Charge and fit in a nanobody interface with GrlR

A lone aspartate sits among lysines and an arginine on one face of GrlR, a bacterial negative regulator of type III secretion. This face, made of strands with short stretches of loop, is the target for a 119-residue nanobody. The structures are computed, and every verdict on binding is a prediction from a modeled interface, not a measurement.

Target sequence: MNGIYHVDFASPLGSGSGTVYLENGIMRGGDAVIAYHGTYALTGDTVRAEVSLIKHGAGFSVLGDATNFSLLGKVSGNKVKGTGTVPGIPLQAQISLRKVGEL

Starting nanobody: QVKLQESGGGLVQPGGSLRLSCASSVPVSSLIEIGWYRQAPGKQRELVAGIDKYGVPNYADSVKGRFTISRDDAKNTVFLQMNSLTTEDTAVYYCNAEAIVLKKIYDYWGQGTQVTVSS

Folding the sequences together gives this model.
């Protein structure tokens, strides 16, 4: 899974895109509003990630005021599609990653 | 709602070429990605190639160097040039578009076009 990814995401609060780096179980990245940092694990074609969110820019986050979320996704070739959920909040985001480069 | 129409499938000998087209009812530049999946009998549908709204292509390893995806934004159409075809490329090829509509990510599918590579 190591690589540089473009991410598209959507929730009831809006949509956006960003960049994600996946390397050896470590996820890093961001968009104009949020920085991402966390870990991921792949079992078969299923990926699970736990992600910390750090607001650094002005604007709306599609995850509101959340400081973390959990991702569950499926890997198919160079793509990952899944959903993100926020502990304690009935908010769900759809997430689509596409590999755009190697590390 | 996005509607997709494939064309260009058919029968071809090994080593031959085909060009698939997919016409979109919406601007292709408004889609997250548009491209092709294929499904051979008894196999799962697999990604073949896609091209995103920025023009960045993505290829399955099995087709890299043989297939080229391109788009014509003025005609809302994407093309798959398939060269050096083998019998392993025999499948139904489905156009697929991934889009954000009303704050949700959807997949839209064409009805498919058969590609048969046979001696």
């Amino acid at each position: 899974m190591n690589g540089i990814y473009h991410v598209d995401f959507a929730s009831p609060l809006g949509s956006g895109s960003g960049t994600v780096y996946l390397e050896n179980g470590i996820m890093r990245g961001g968009d104009a509003v949020i920085a991402y940092h966390g870990t991921y694990a792949l079992t078969g074609d299923t990926v699970r990630a736990e992600v910390s969110l750090i607001k650094h820019g002005a604007g709306f986050s599609v995850l509101g005021d959340a400081t973390n979320f959990s991702l569950l996704g499926k890997v198919s070739g160079n793509k990952v599609k899944g959903t993100g959920t926020v502990p304690g909040i009935p908010l769900q985001a759809q997430i689509s990653l596409r590999k755009v480069g190697e590390l | 709602q996005v509607k997709l129409q494939e064309s260009g499938g058919g029968l071809v000998q090994p080593g031959g070429s085909l060009r698939l087209s997919c016409a979109s009812s919406v601007p292709v530049s408004s889609l997250i990605e548009i491209g092709w999946y294929r499904q051979a009998p008894g196999k799962q549908r697999e990604l073949v190639a896609g091209i995103d709204k920025y023009g960045v292509p993505n290829y399955a390893d099995s087709v890299k160097g043989r297939f080229t995806i391109s788009r014509d934004d003025a005609k809302n159409t994407v093309f798959l040039q398939m060269n050096s075809l083998t019998t392993e490329d025999t499948a139904v090829y489905y156009c697929n578009a991934e889009a954000i509509v009303l704050k949700k990510i959807y997949d839209y599918w064409g009805q498919g076009t058969q590609v048969t590579v046979s001696s």

Numbering is sequential along each chain. At the start, the binder's Glu33, Asp52, Glu98 and Asp107 form salt bridges with a basic patch of target residues, Lys79, Lys81 and Arg98. Binder Ile32 rests on the lone aspartate, Asp8, while CDR3 extends over the target's Phe9, Pro12 and Gln94. Each mutant is made from the baseline, the best design so far, and compared with it.

The first mutant is K53R in CDR2, where the lysine only grazes target Asp8. It is predicted to bind better and becomes the baseline. Arg53 forms a salt bridge with Asp8, probably because its longer, forked side chain reaches the carboxylate more easily. Elsewhere, binder Glu33 settles against target Arg98, and binder Val56 against target Val100.

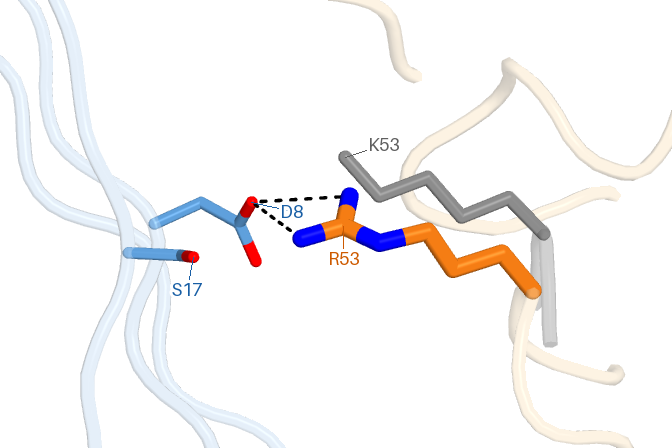
K53R, with the old side chain in gray, the new one in orange, and target Asp8 and Ser17 in blue. Throughout, dashed lines are the polar contacts of just the one model drawn; some don't hold up in repeat predictions, and the text doesn't count them.

D52E and N58R also lie in CDR2. In the baseline, Asp52 makes only glancing contact with target His6 and Arg98, as does Asn58 with target Asn78. Predicted affinity rises, and both mutations are carried forward. Glu52 lies against the target's His6 and Arg98, hydrogen-bonding to the histidine and forming a salt bridge with the arginine. Arg58 also leans on target Arg98, despite the nearby positive charge of target Lys79. Binder Glu98 gains a salt bridge to that same arginine, and binder Ile105 meets target Ile95. The glutamate's extra methylene plausibly supplies missing reach, but the two contributions cannot be separated.

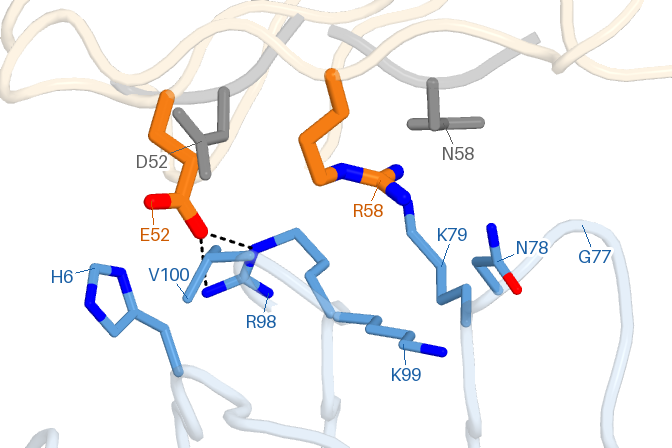
D52E and N58R with target residues including His6, Asn78, Lys79 and Arg98.

K104W replaces a CDR3 lysine that rests on target Gln94. The mutant ranks lower. Trp104 keeps that contact and adds a hydrogen bond to the glutamine, but binder Ile100 loses target Ser15 and binder Ile105 loses target Phe9. Accommodating the bulky indole seems to cost the loop more than the new bond returns.

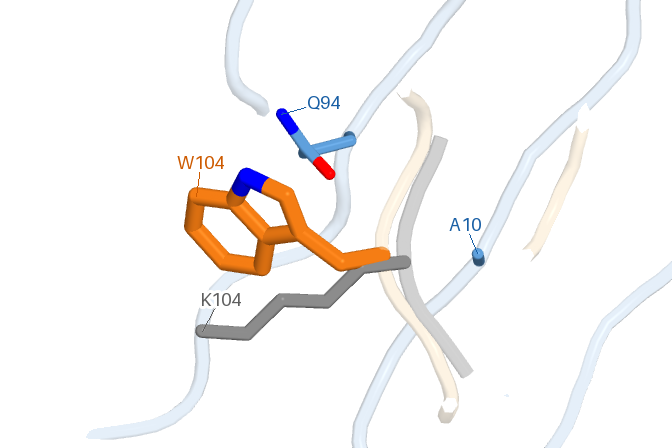
K104W beside target Ala10 and Gln94.

I32G removes the CDR1 side chain lying on target Asp8, while R58S shortens the one lying on target Arg98. This mutant is expected to be a far weaker binder. It cannot be placed reliably on GrlR, so its contacts are unknown. Lost packing at either position could be responsible, as could a loop loosened by glycine.

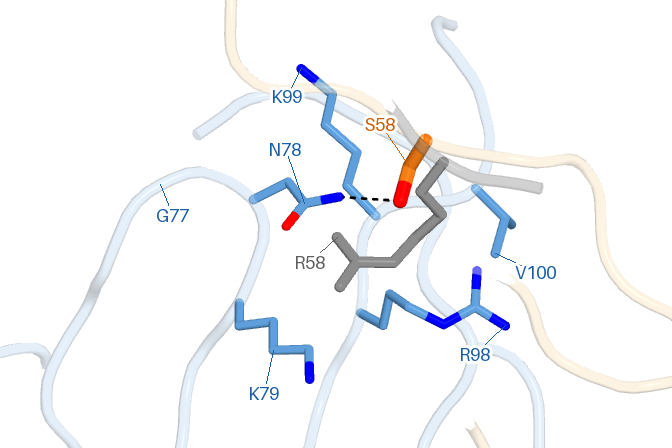
R58S with target residues including Lys79, Arg98 and Val100.

K103L and I105V alter CDR3. Lys103 touches target Pro12 and hydrogen-bonds to its backbone. Ile105 sits against target Phe9, Gln94 and Ile95, with a main-chain hydrogen bond to Gln94. Predicted affinity falls steeply, and no dependable complex emerges. Leucine has no side-chain donor for the proline's carbonyl, and valine fills less space than isoleucine, so either change may contribute.

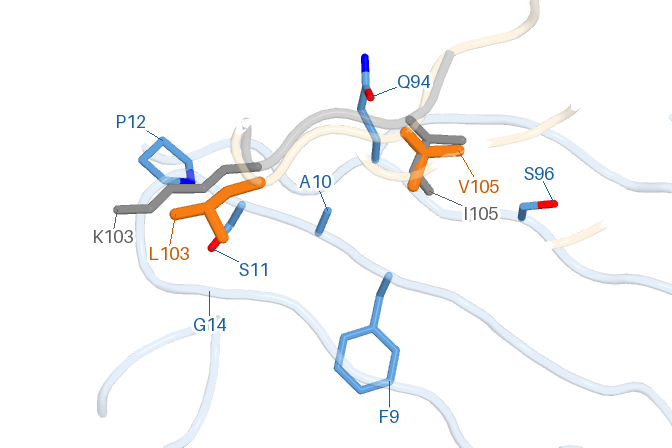
K103L and I105V with target residues including Phe9, Pro12 and Gln94.

D107S changes the CDR3 aspartate that pairs with target Lys81. On its own, it is expected to reduce affinity greatly, and the nanobody's position becomes uncertain. A neutral hydroxyl is a poor substitute for a carboxylate beside lysine. This salt bridge appears important even though binder Glu98 engages the same lysine in the baseline.

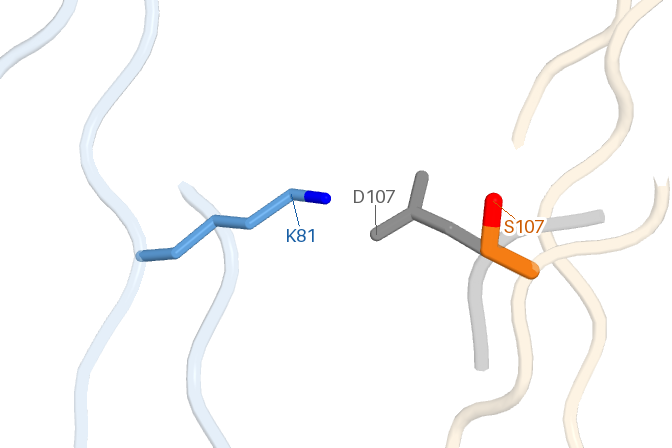
D107S opposite target Lys81.

R53E reverses the charge facing target Asp8. With it, E98V replaces the CDR3 glutamate that bridges to target Lys79, Lys81 and Arg98 and hydrogen-bonds to target Ser96. The mutant ranks far lower, with no credible binding geometry. In the baseline arrangement, one mutation would set acid against acid and the other would deprive the basic patch of a counter-charge. Either could explain the fall.

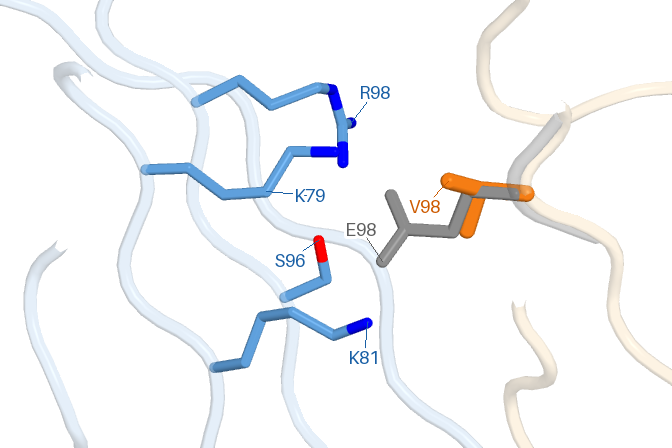
E98V, laid onto the earlier design's pose, with target Lys79, Lys81, Ser96 and Arg98.

R53T and R58T put threonines in place of the CDR2 arginines that meet target Asp8 and Arg98, respectively. The pair is predicted to bind much worse, and the model settles on no clear orientation. Threonine is probably too short to take over either contact, and it offers the aspartate no charge.

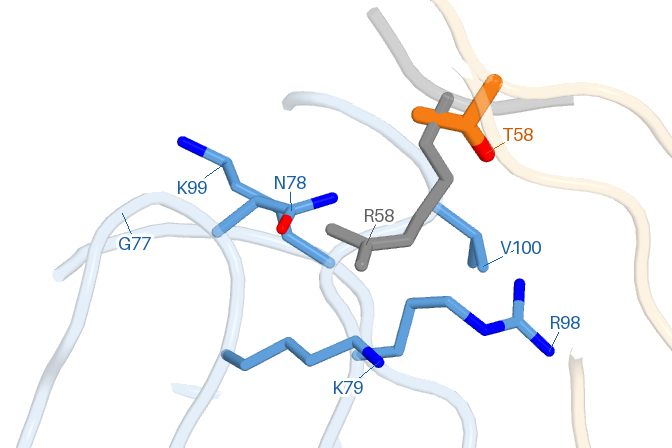
R58T with target residues including Asn78, Lys79 and Arg98.

P57K changes a CDR2 proline with no lasting target contact, and K103R changes the CDR3 lysine at target Pro12. Together they are expected to enhance affinity, and both enter the baseline. Lys57 likewise finds no steady partner. Arg103 keeps the hydrogen bond to the proline's backbone but now rests on target Gly14. A flat guanidinium may suit the exposed main chain of a glycine, although an indirect benefit from replacing binder Pro57 is also possible.

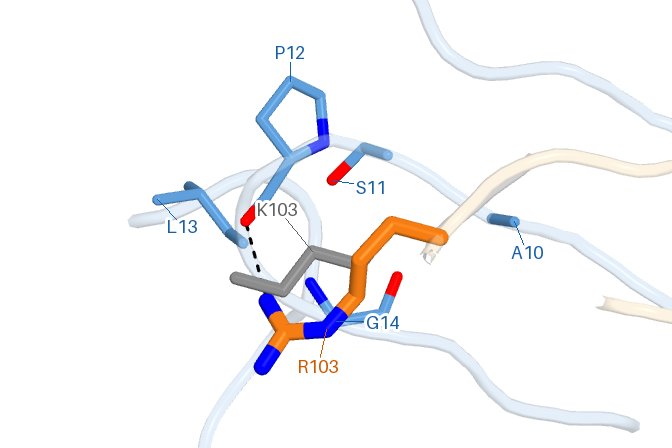
K103R alongside the target stretch from Ala10 to Gly14.

R53S puts serine in place of the arginine paired with target Asp8. Predicted affinity drops sharply. Ser53 makes no persistent contact, binder Glu52 loses its hold on target His6, and binder Arg58 leaves target Val100, which it touches in this baseline. Binder Arg103 does gain contact with target Pro12. This single mutation suggests that the salt bridge to the aspartate also helps seat the rest of CDR2.

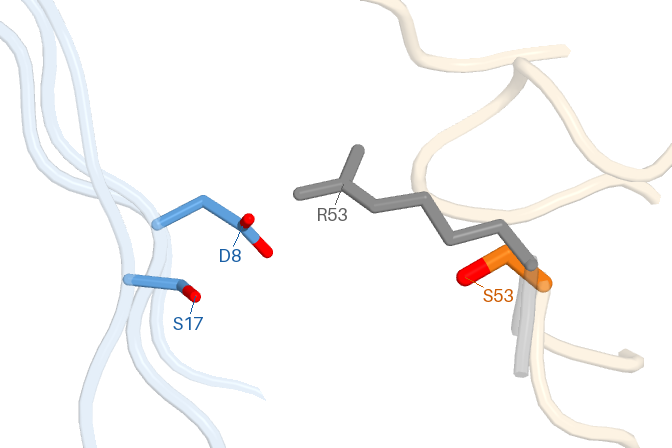
R53S near target Asp8 and Ser17.

E33Q neutralizes the CDR1 glutamate that pairs with target Lys79 and leans on target Arg98, while I105N replaces the isoleucine at target Phe9, Gln94 and Ile95. The result is expected to be a much weaker binder, and its placement is unresolved. A lost ion pair and a polar amide in a largely nonpolar contact are both plausible causes.

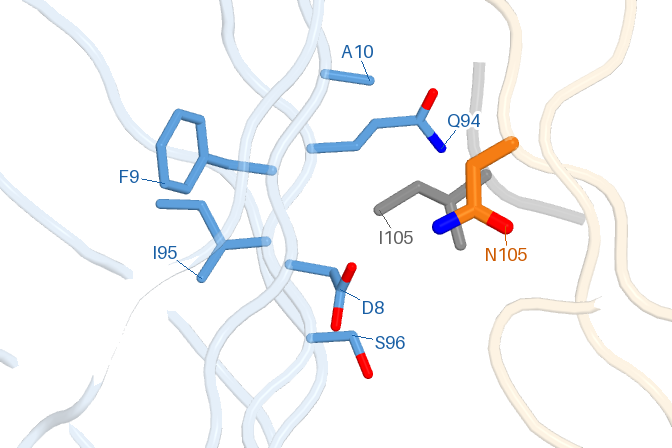
I105N, superimposed on the earlier design's pose, with target residues including Phe9, Gln94 and Ile95.

R58E and E98R exchange charges within the binder. Arg58 lies on target Arg98 and Val100, and Glu98 is salt-bridged across the basic patch. This mutant ranks far below the baseline and yields no trustworthy contacts. Net charge is unchanged, so location evidently matters. An arginine aimed into the basic patch is the likelier problem, though the pair does not isolate it.

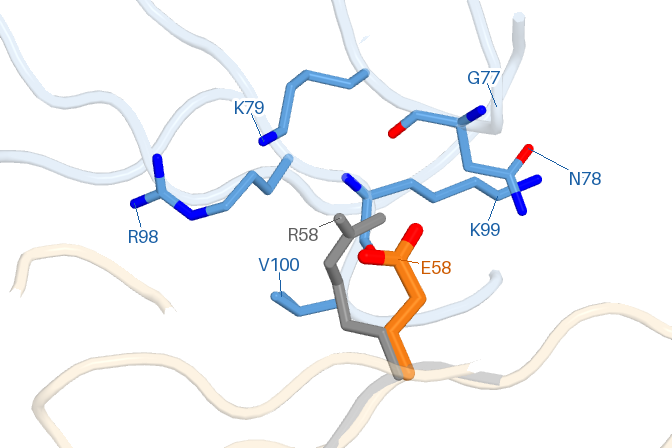
R58E, laid onto the earlier design's pose, with target residues including Lys79, Arg98 and Val100.

E33Q is next combined with R53T, altering the binder's partners for target Lys79 and Asp8. Predicted affinity falls a long way, and no convincing complex forms in the model. Neither replacement can make a salt bridge. Given the result for R53S, losing the arginine might be enough, so the separate cost of E33Q remains unknown.

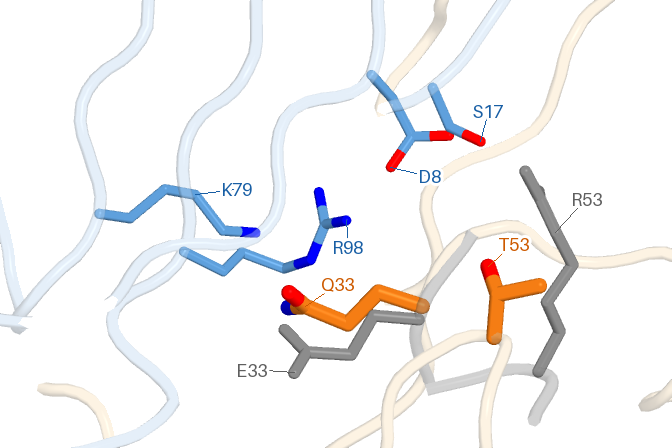
E33Q and R53T, placed on the earlier design's pose, with target Asp8, Ser17, Lys79 and Arg98.

R58N restores the starting asparagine where arginine lies on target Arg98 and Val100, and K104E changes a lysine that now just brushes target Ala10 and Gln94. The mutant is predicted to bind worse. Asn58 only skims target Asn78, and Glu104 is as loosely engaged as the lysine was. Binder Glu52 loses its salt bridge to target Arg98, and binder Ile105 comes away from target Phe9 and Ile95. The cost may therefore lie partly in neighbors disturbed by one mutation or both.

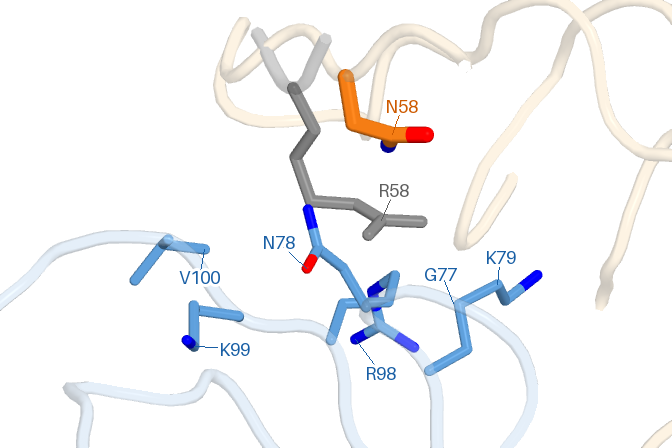
R58N with target residues including Asn78, Arg98 and Val100.

I32T introduces a hydroxyl where isoleucine meets target Asp8, and R103E reverses the charge at target Pro12 and Gly14. These mutations are expected to reduce affinity severely, and they leave the binding mode undefined. A carboxylate cannot donate a hydrogen bond to a backbone carbonyl, which offers one explanation, but the smaller threonine may also pack poorly.

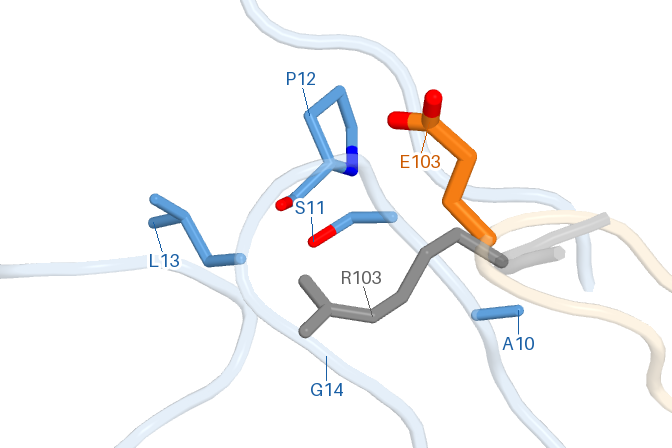
R103E alongside target Ala10, Ser11, Pro12, Leu13 and Gly14.

I32L and I105Y replace the isoleucine on target Asp8 and the one against target Phe9, Gln94 and Ile95. The mutant ranks much lower and has no well-defined position on the target. Leucine moves a branch point and tyrosine adds a large ring, so a mismatch of shape at either site is plausible.

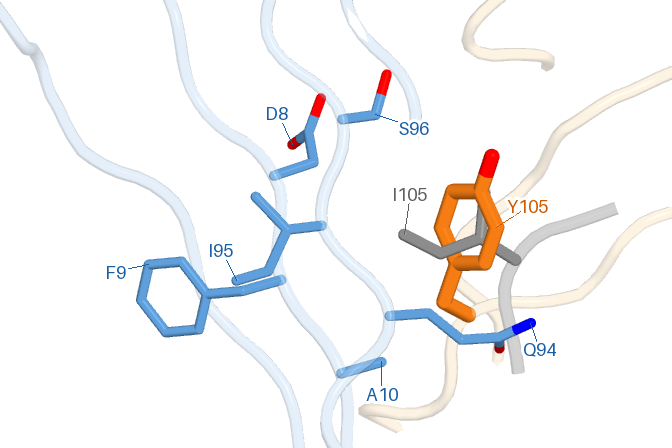
I105Y with target residues including Phe9, Gln94 and Ile95.

N96R lies at the base of CDR3, where the asparagine hardly reaches target Lys79. It is predicted to bind far worse. Arg96 brings its positive charge close to target Lys79 and Lys81. Binder Glu52 loses its packing against target His6, and binder Arg58 parts from target Arg98 and Val100. New contacts, from binder Tyr54 to target His6 and from binder Arg103 to target Pro12, do not compensate. Repulsion from the lysines probably shifts the interface.

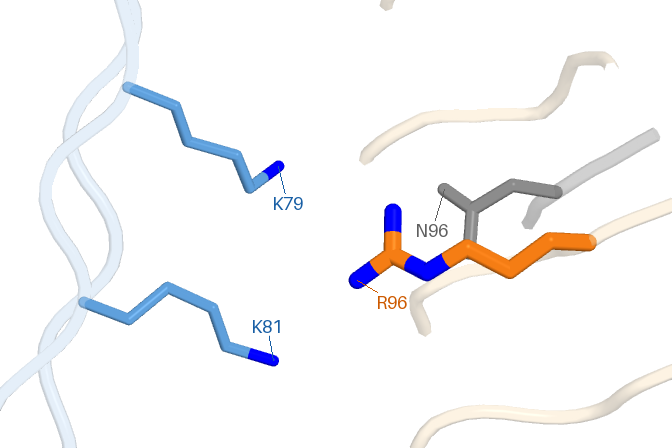
N96R facing target Lys79 and Lys81.

I105F changes only the isoleucine that fits against target Phe9, Gln94 and Ile95. Predicted affinity plunges, and the complex is too uncertain for its contacts to be read. Since phenylalanine is also hydrophobic, the site appears to select for size and shape, which would fit the tyrosine mutant too.

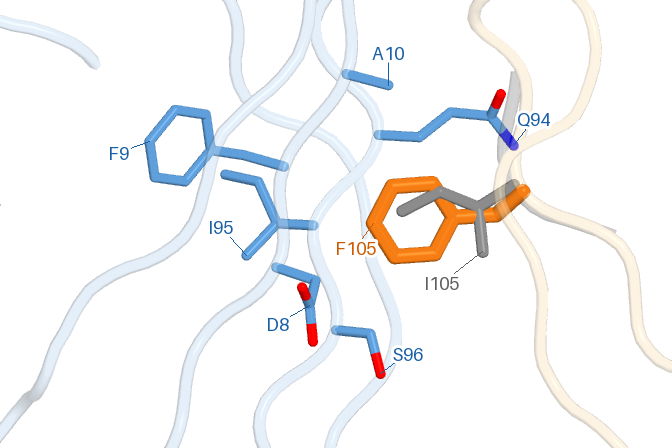
I105F with target residues including Phe9, Ala10, Gln94 and Ile95.

E98D shortens the binder's acid at the basic patch and target Ser96, while R103K returns lysine to the position touching target Pro12 and Gly14. The mutant is expected to be a weaker binder. Asp98 still pairs with target Lys79 and Lys81 but no longer engages target Arg98 or Ser96. Lys103 keeps the backbone hydrogen bond, resting on the proline instead of the glycine, and binder Tyr54 gains a hydrogen bond to target Asp8. With both charges conserved, reduced reach at one position or both is the likely cause.

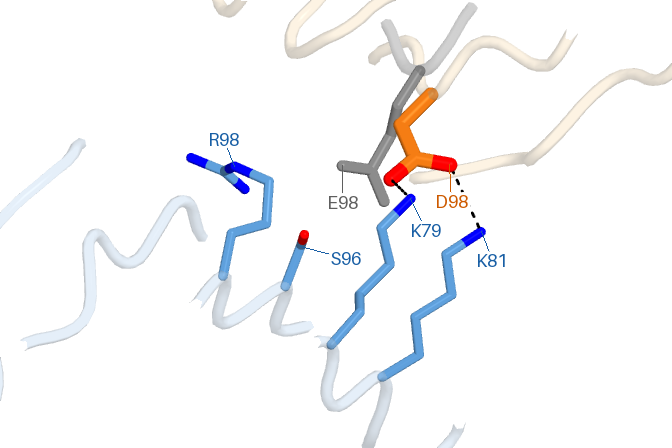
E98D with target Lys79, Lys81, Ser96 and Arg98.

The best design overall carries D52E, K53R, P57K, N58R and K103R. It is predicted to bind far better than the starting nanobody, and its interface is modeled with moderate confidence.

Final nanobody: QVKLQESGGGLVQPGGSLRLSCASSVPVSSLIEIGWYRQAPGKQRELVAGIERYGVKRYADSVKGRFTISRDDAKNTVFLQMNSLTTEDTAVYYCNAEAIVLRKIYDYWGQGTQVTVSS

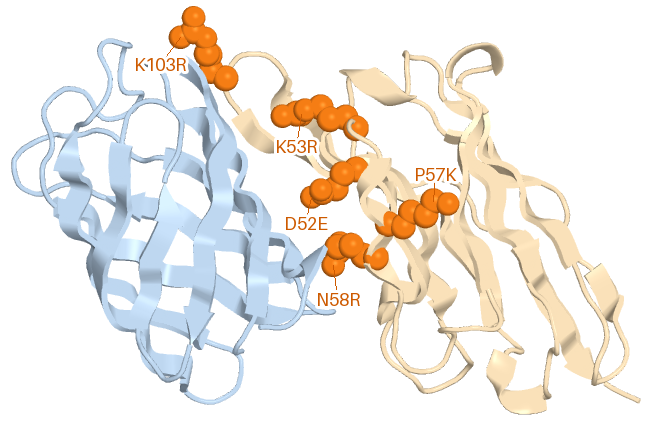
The whole final complex, with GrlR in pale blue, the nanobody in pale orange, and side chains that differ from the start as orange spheres.

The predictions favor a binder that answers GrlR's charges locally, with side chains long enough to reach them. Binder Glu33, Glu52, Glu98 and Asp107 supply acids for the target's Lys79, Lys81 and Arg98, while binder Arg53 supplies a long cation for target Asp8. Binder position 105 is best served by isoleucine, branched and aliphatic, against target Phe9, Gln94 and Ile95. Single mutations support the binder's Arg53, Ile105 and Asp107 directly. The case for its other acids, for Ile32, and for arginines at 58 and 103 rests on modeled contacts and paired mutations. The predictions disfavor shortening or neutralizing the salt-bridge partners, pointing a positive charge at the target's lysines from binder position 96 or probably 98, and placing a bulky aromatic ring at binder position 104 or 105.